User: The target is a DUF2116 family Zn-ribbon domain-containing protein from Pedobacter, and the binder is an 85-residue minibinder.

Target: MTSTSEQQQEKPTCNYCGKKLYGREGKKYCNVDCKNNYNSRIRSELRSKENEFLPDAFSKIRVNYRILNNYKDQFEKSNLIYVEKEDILKLGFNTQYCIKAYIDDKKILWKNCHDYSWSEYEGSIAIRYGMYYWM

Starting design: NEDDEEKEVFFPFKDKNKNIEIKIIIKNGKLYARRYDDGELKEEKIVDVPLSGLYIEFLPIDKDTITIQIKDKNGVKTVTFKIKQ

Predicted complex (target, then binder):
Amino acid sequence: MTSTSEQQQEKPTCNYCGKKLYGREGKKYCNVDCKNNYNSRIRSELRSKENEFLPDAFSKIRVNYRILNNYKDQFEKSNLIYVEKEDILKLGFNTQYCIKAYIDDKKILWKNCHDYSWSEYEGSIAIRYGMYYWM
Amino acid sequence: NEDDEEKEVFFPFKDKNKNIEIKIIIKNGKLYARRYDDGELKEEKIVDVPLSGLYIEFLPIDKDTITIQIKDKNGVKTVTFKIKQ
């Protein structure tokens, strides 16, 4: 027996389809389709888990998202708008329901729903549009 | 001024027989994670974090627990409440 200590193939595999990857170190997907499919699967799995345990809260968060989308056209020129609190509350907006929030460097509390965040003060609600919380 | 300010983030979770609310309360320079059952405070945890640049996420993916991640520039802290029992 000679020194055929071998070729343990340690080439990485695609995170989605499992085929061996060619190319530079650090590649995780065969192509953009596999990357997109993997990310879509992960999002679907996370959503399914959330629905198992939070059906009532998820329904109210879904209502909030639909209401925030009513304002989507107002963000064409600015990523920040102000709406009268009474007006958005009449639409059924639930200012208390969120899964994510953050406190910025000015110590302002922002509650998040997908691409939107809001903050309450006095008779208004400030609404921001953007991908500040994706990860 | 800022000593009087109280901020609240909460996540209502309804069980069949009681209303469970998990709240993050920020007051007097401290962060509190609280569980209320039908409006009554049942459990409270104090989390020592800077109150600027904080990200708060409720991770209610376990049917028996609600987990809260609190992230700042220094790392992630986790608070967990058991809600089935």

How does this design sit on the target?

Expert: Binder strand 5 pairs with the target through backbone hydrogen bonds: G53 and L54 with target I103, I56 with target A101, and F58 with target I99. Binder strand 1 adds packing, with K7 and V9 against target L109, and F10, F11 and P12 against target Q96, I99 and Y97, respectively.

Every structure and outcome here comes from computational prediction, with no experiment behind it. Each candidate makes changes to the best binder so far, the reference, and is compared with it.

User: What happens with G53→I + E57→M + F58→L?

Expert: In strand 5, G53 bonds to target I103, E57 lies against target K100, and F58 meets target I99. The candidate ranks worse. I53 touches target D104 and D105 but loses the backbone bond, M57 adds target W134, and L58 keeps the old contacts. The lost bond may be responsible, though no change is isolated.

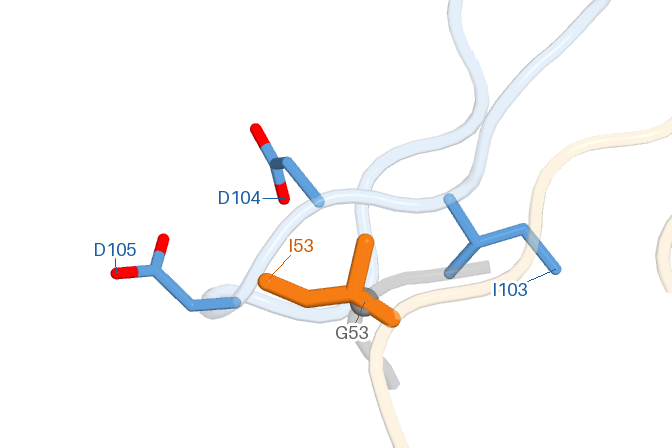
G53→I beside target I103, D104 and D105, with the old side chain gray, the new one orange and target residues blue. The close-ups each come from a single predicted structure, whose polar contacts are dashed; some don't hold up in repeat predictions, and the text doesn't count them.

User: And E2→D + G53→H + D62→S?

Expert: G53 bonds to target I103; in the loops, E2 has no stable contact and D62 grazes target F53. Predicted affinity is about the same. H53 keeps the backbone bond and adds hydrogen bonds to target Y102 and D105, while binder D3 forms a salt bridge with target K107. These extra contacts bring no net gain.

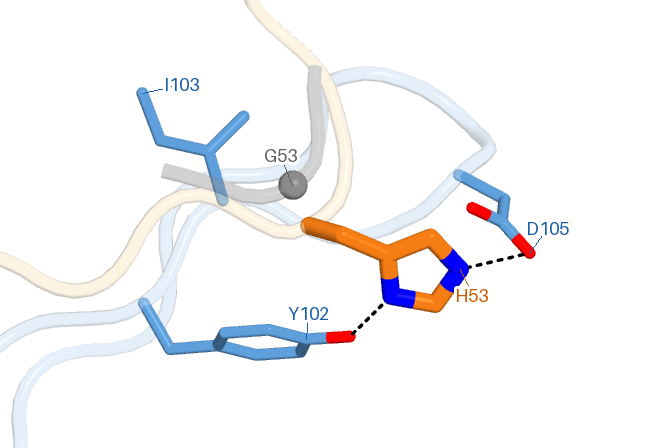
G53→H with target Y102, I103 and D105.

User: What about F13→H + L54→W + P60→A?

Expert: Binder L54 bonds to and rests against target I103, while F13 in strand 1 and loop residue P60 skim target F53. This candidate ranks far worse and has no reliable predicted placement. Bulky tryptophan might disrupt strand pairing, but either other change could contribute.

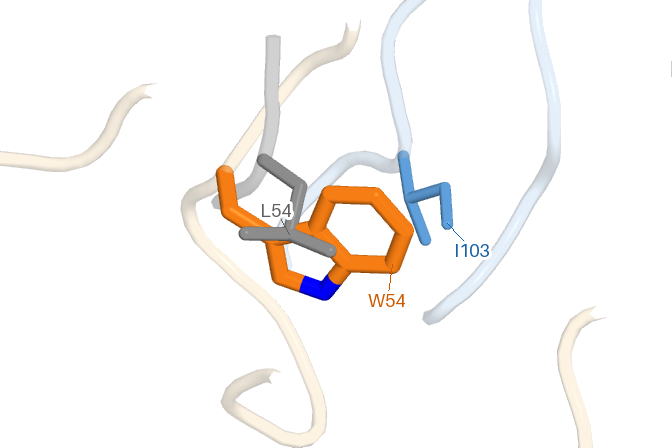
L54→W overlaid on the reference pose, beside target I103.

User: How does K7→D + S52→Y + I61→N fare?

Expert: K7 lies against target L109; in the binder's loops, S52 brushes target I103 to D105, and I61 brushes target F53. The ranking is essentially unchanged. D7 has no lasting contact, and Y52 and N61 stay peripheral, suggesting that the lysine's packing is dispensable here.

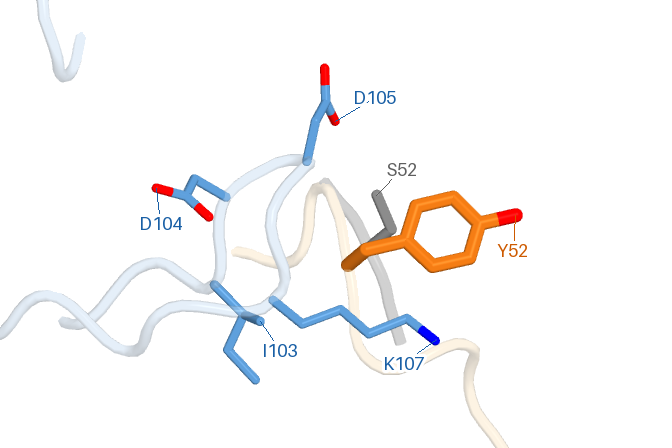
S52→Y near target I103, D104, D105 and K107.

User: What does I56→R do alone?

Expert: I56, within strand 5, shares a backbone bond with target A101. Predicted affinity is far lower, and no dependable pose emerges. A long, charged side chain may be hard to accommodate where the strands meet.

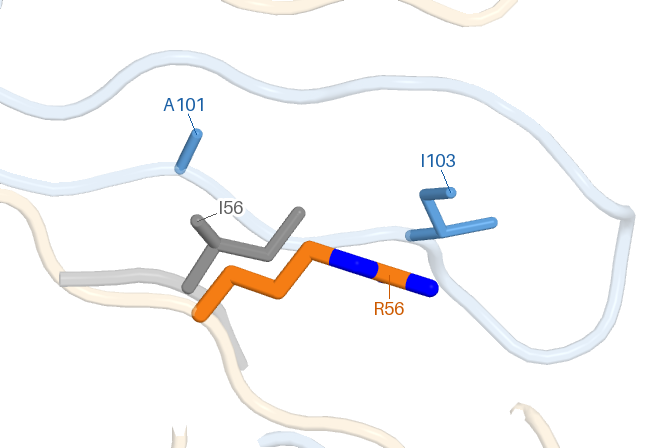
I56→R with target A101 and I103.

User: And I56→K?

Expert: This replaces the same partner of target A101. It also underperforms heavily in silico, without a trustworthy pose. Isoleucine is hydrophobic and branched near the backbone, which favors strand geometry; losing those properties could explain both results.

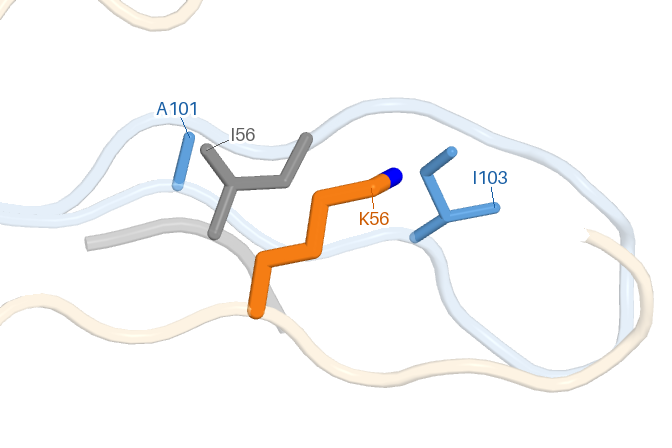
I56→K with target A101 and I103.

User: What follows from F13→M + L54→D + E57→D?

Expert: Binder F13 grazes target F53, L54 pairs with target I103, and E57 touches target K100. The candidate is predicted to bind far more weakly and cannot be placed with confidence. Aspartate forms strands poorly, so two could destabilize strand 5, though the individual effects are unresolved.

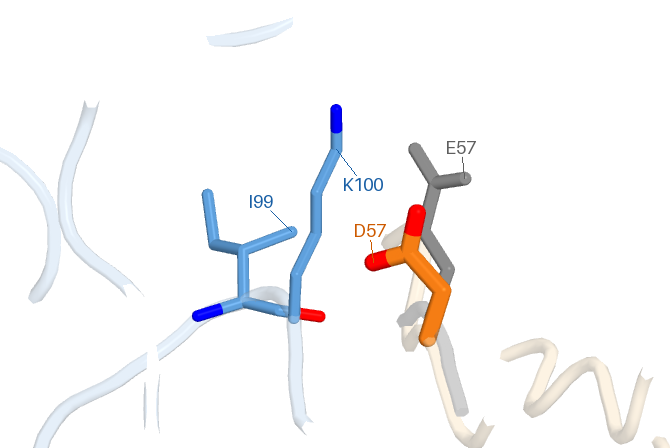
E57→D overlaid on the reference pose, near target I99 and K100.

User: What about F10→M?

Expert: F10, in strand 1, rests against target Q96. Predicted affinity is higher, and this becomes the reference. M10 keeps that packing, adds target Y97 and forms a backbone bond with target Q96. Flexible methionine probably lets the backbones approach more easily than a rigid ring does.

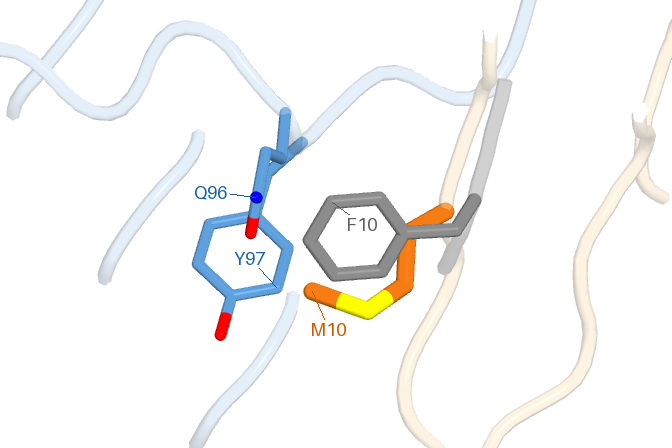
F10→M with target Q96 and Y97.

User: How does F11→G + P12→W + G53→Y compare?

Expert: F11 now contacts target L54, F58 and I99; P12 meets target Y97, and G53 bonds to target I103. The candidate ranks far worse. The pose shifts: G11 makes only faint contact, W12 lies against target P55, F58 and I99, and Y53 keeps its backbone bond while reaching target D105 and W134. Removing F11's ring plausibly costs hydrophobic packing that the new rings cannot replace.

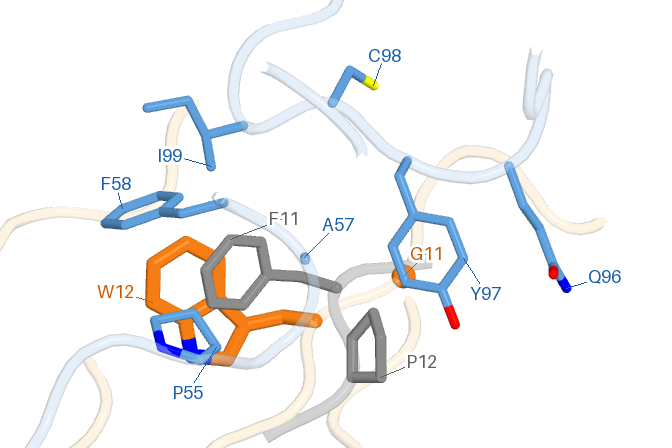
P12→W and F11→G with target P55, A57, F58, Q96, Y97, C98 and I99.

User: And S52→N + E57→V + K63→L?

Expert: S52 hydrogen-bonds to target D105, E57 touches target K100, and loop residue K63 touches target F53. This underperforms in silico. All three keep their partners, but N52 lacks the hydrogen bond, and binder Y55 loses one to target Y133. Those polar losses may outweigh the packing gained elsewhere.

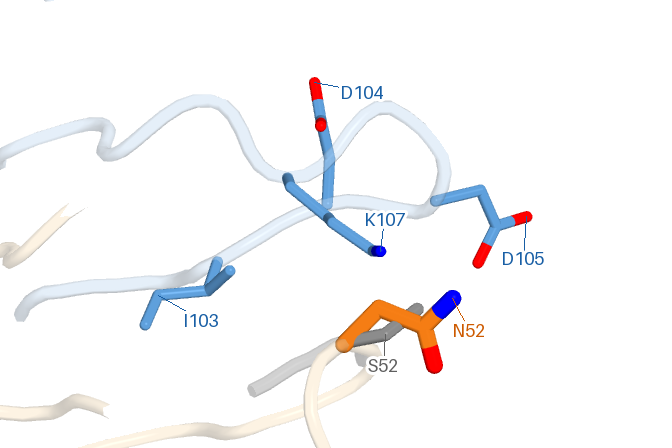
S52→N near target I103, D104, D105 and K107.

User: What does E57→Q do?

Expert: E57 lies against target K100. Predicted affinity holds about level. Q57 preserves that contact, so negative charge seems unnecessary. Binder Y55 again loses its bond to target Y133, suggesting that this bond matters little.

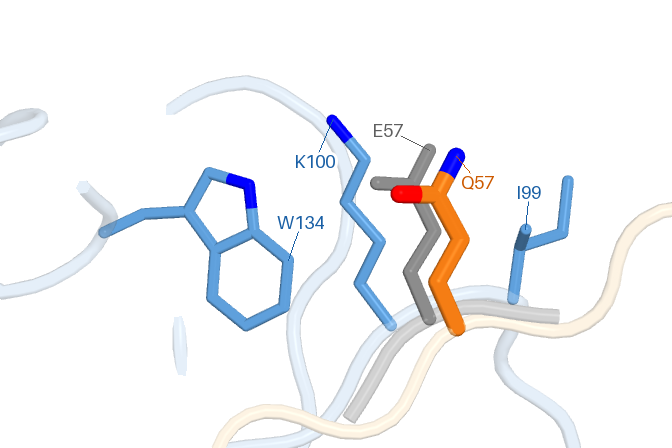
E57→Q with target I99, K100 and W134.

User: And K7→L?

Expert: K7, in strand 1, touches target L109. The candidate is predicted to bind more weakly. L7 reaches both target I103 and L109, and binder E21 gains a hydrogen bond to target Y97. The contacts do not explain the decline.

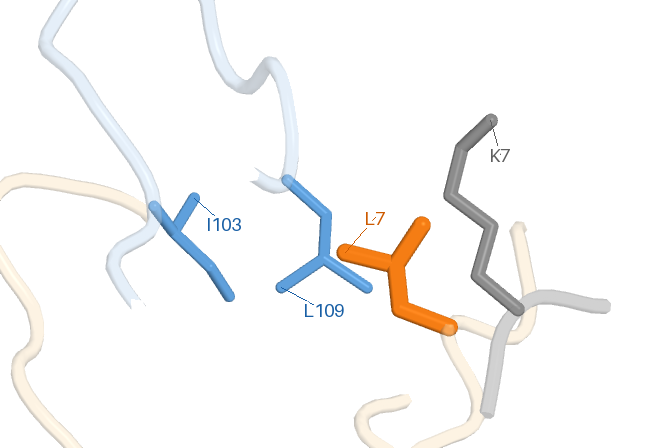
K7→L with target I103 and L109.

User: What happens with I24→V + Y55→F + F58→Q?

Expert: I24, in strand 2, has no persistent target contact. Y55 touches target Y102, Y133 and W134, bonding to the backbone of Y133, and binder F58 pairs with target I99. This candidate outperforms the reference in silico and replaces it.

V24 remains off the interface, F55 keeps its packing against target Y102 and W134, and Q58 retains the pairing. Binder M10 gains a backbone bond to target C98, K7 reaches target I103, and V9 reaches target K111, while contacts with target F53 and L54 fall away. Strand 1 may be better seated, but no single change can take the credit.

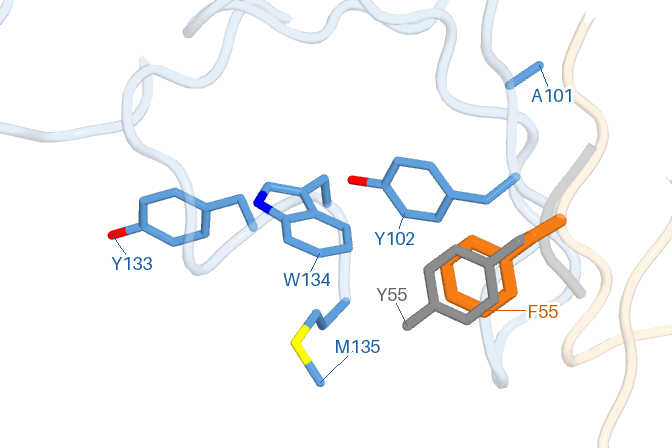
Y55→F with target A101, Y102, Y133, W134 and M135.

User: What about D62→S alone?

Expert: Loop residue D62 has no stable target contact in this reference. The candidate ranks about the same. S62 has none either, which probably explains the indifference.

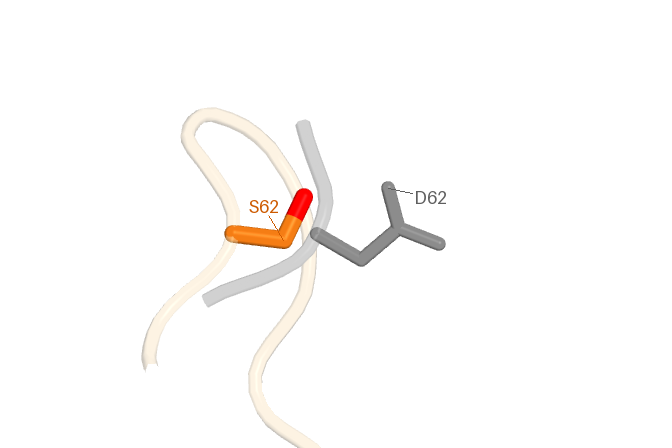
D62→S, with no target residue close enough to draw.

User: And L51→V + Q58→F + D62→S?

Expert: Loop residue L51 touches target K107, Q58 pairs with target I99, and D62 is off the interface. Predicted affinity is lower. V51 keeps its partner, and binder F58 keeps the backbone bond but leans against target F53. Binder E8 and V9 lose target K111, and M10 loses its bond to target Q96. The ring may pull strand 1 out of position, although L51→V could contribute.

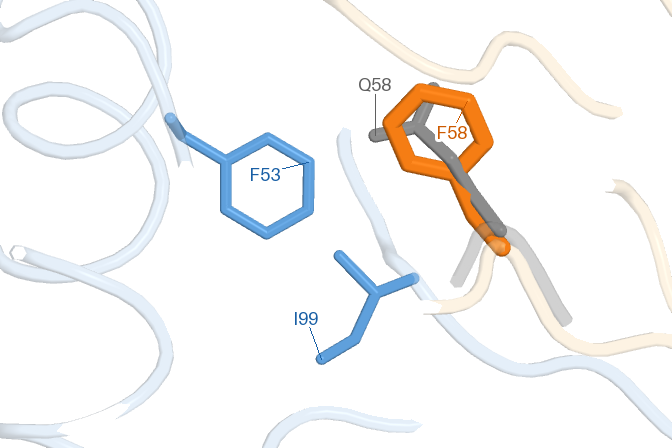
Q58→F with target F53 and I99, the reference binder overlaid on the new pose.

User: How does L54→N + F55→Y + E57→Q fare?

Expert: Binder L54 pairs with target I103, F55 meets target Y102 and W134, and E57 meets target K100. There is no appreciable difference in ranking. Each replacement preserves those contacts, suggesting that position 54 can be polar provided its backbone pairing survives.

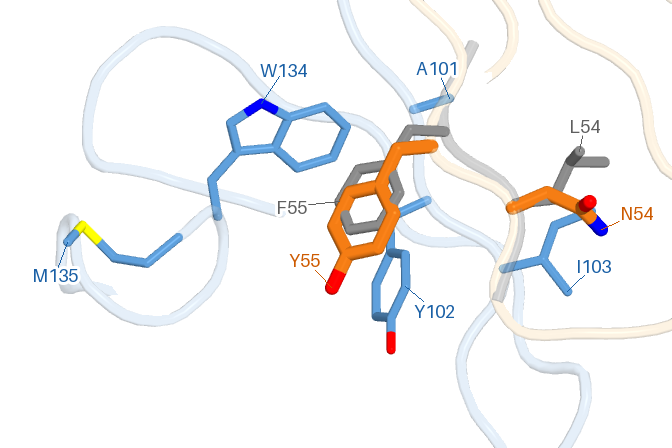
F55→Y and L54→N with target A101, Y102, I103, W134 and M135.

User: What does M10→Q do?

Expert: M10 bonds to the backbones of target Q96 and C98 and nestles against target Q96 and Y97. The candidate ranks far worse. Q10 retains only packing against target Q96, and binder K7, V9 and F11 also lose contacts. Despite its similar length, polar glutamine seems a poor substitute beside the tyrosine ring.

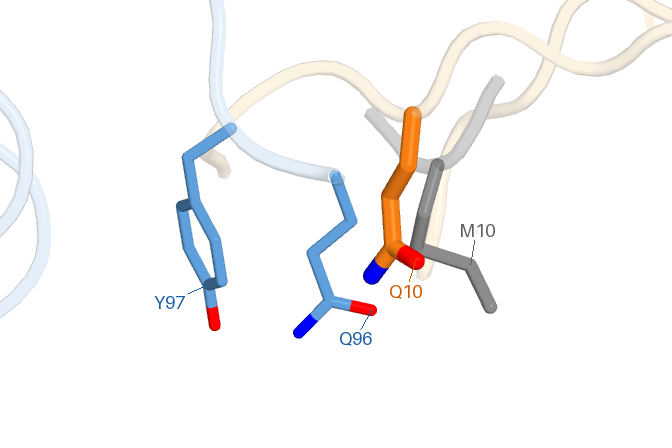
M10→Q with target Q96 and Y97.

User: And M10→S?

Expert: This replaces the same methionine, engaged with target Q96, Y97 and C98. Predicted affinity is far lower. S10 keeps its bond and packing with target Q96 but loses the other two partners. Serine is probably too short and polar to supply methionine's packing.

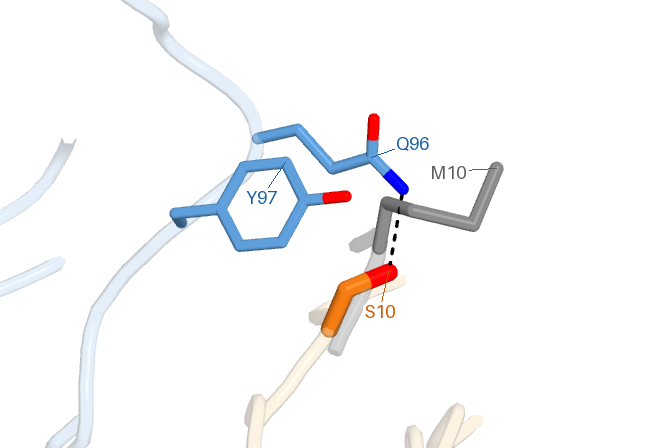
M10→S with target Q96 and Y97.

User: Which design ranks best overall?

Expert: The one carrying F10→M + I24→V + Y55→F + F58→Q. It is predicted to bind far more tightly than the start, with a confidently modelled interface.

Final design: NEDDEEKEVMFPFKDKNKNIEIKVIIKNGKLYARRYDDGELKEEKIVDVPLSGLFIEQLPIDKDTITIQIKDKNGVKTVTFKIKQ

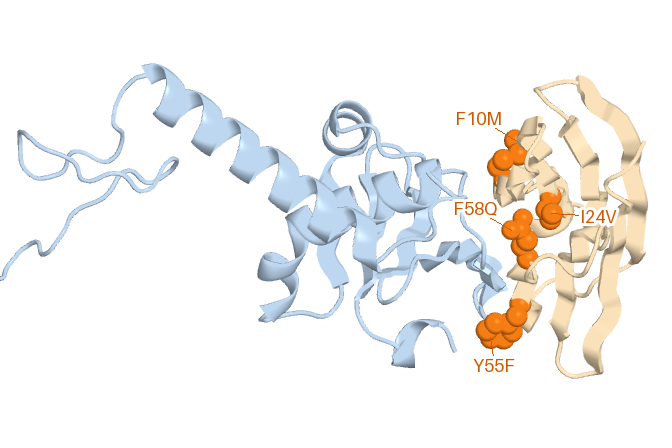
The final complex, with the target pale blue, the binder pale orange and side chains that differ from the start as orange spheres.

User: What does this target want from a binder?

Expert: The predictions favor backbone pairing in two places: binder strand 5 along target I99, A101 and I103, and binder strand 1 at target Q96 and C98. The clearest side-chain preferences are flexible, hydrophobic methionine at binder position 10, against target Y97, and isoleucine over long, positively charged residues at 56.

Combined changes give more tentative support to an aromatic ring at binder position 55 against target Y102 and W134, glutamine at 58, and keeping F11 and P12 against the target's hydrophobic surface. Binder position 57 accepts glutamate or glutamine, 54 can take leucine or asparagine, and 62 either aspartate or serine.

The predictions disfavor glutamine or serine at 10, arginine or lysine at 56, and leucine at 7. Combinations that put tryptophan or aspartate at 54, or break the backbone bond at 53, also fare poorly. Overall, they favor side chains that keep both strands paired over those that merely add contacts.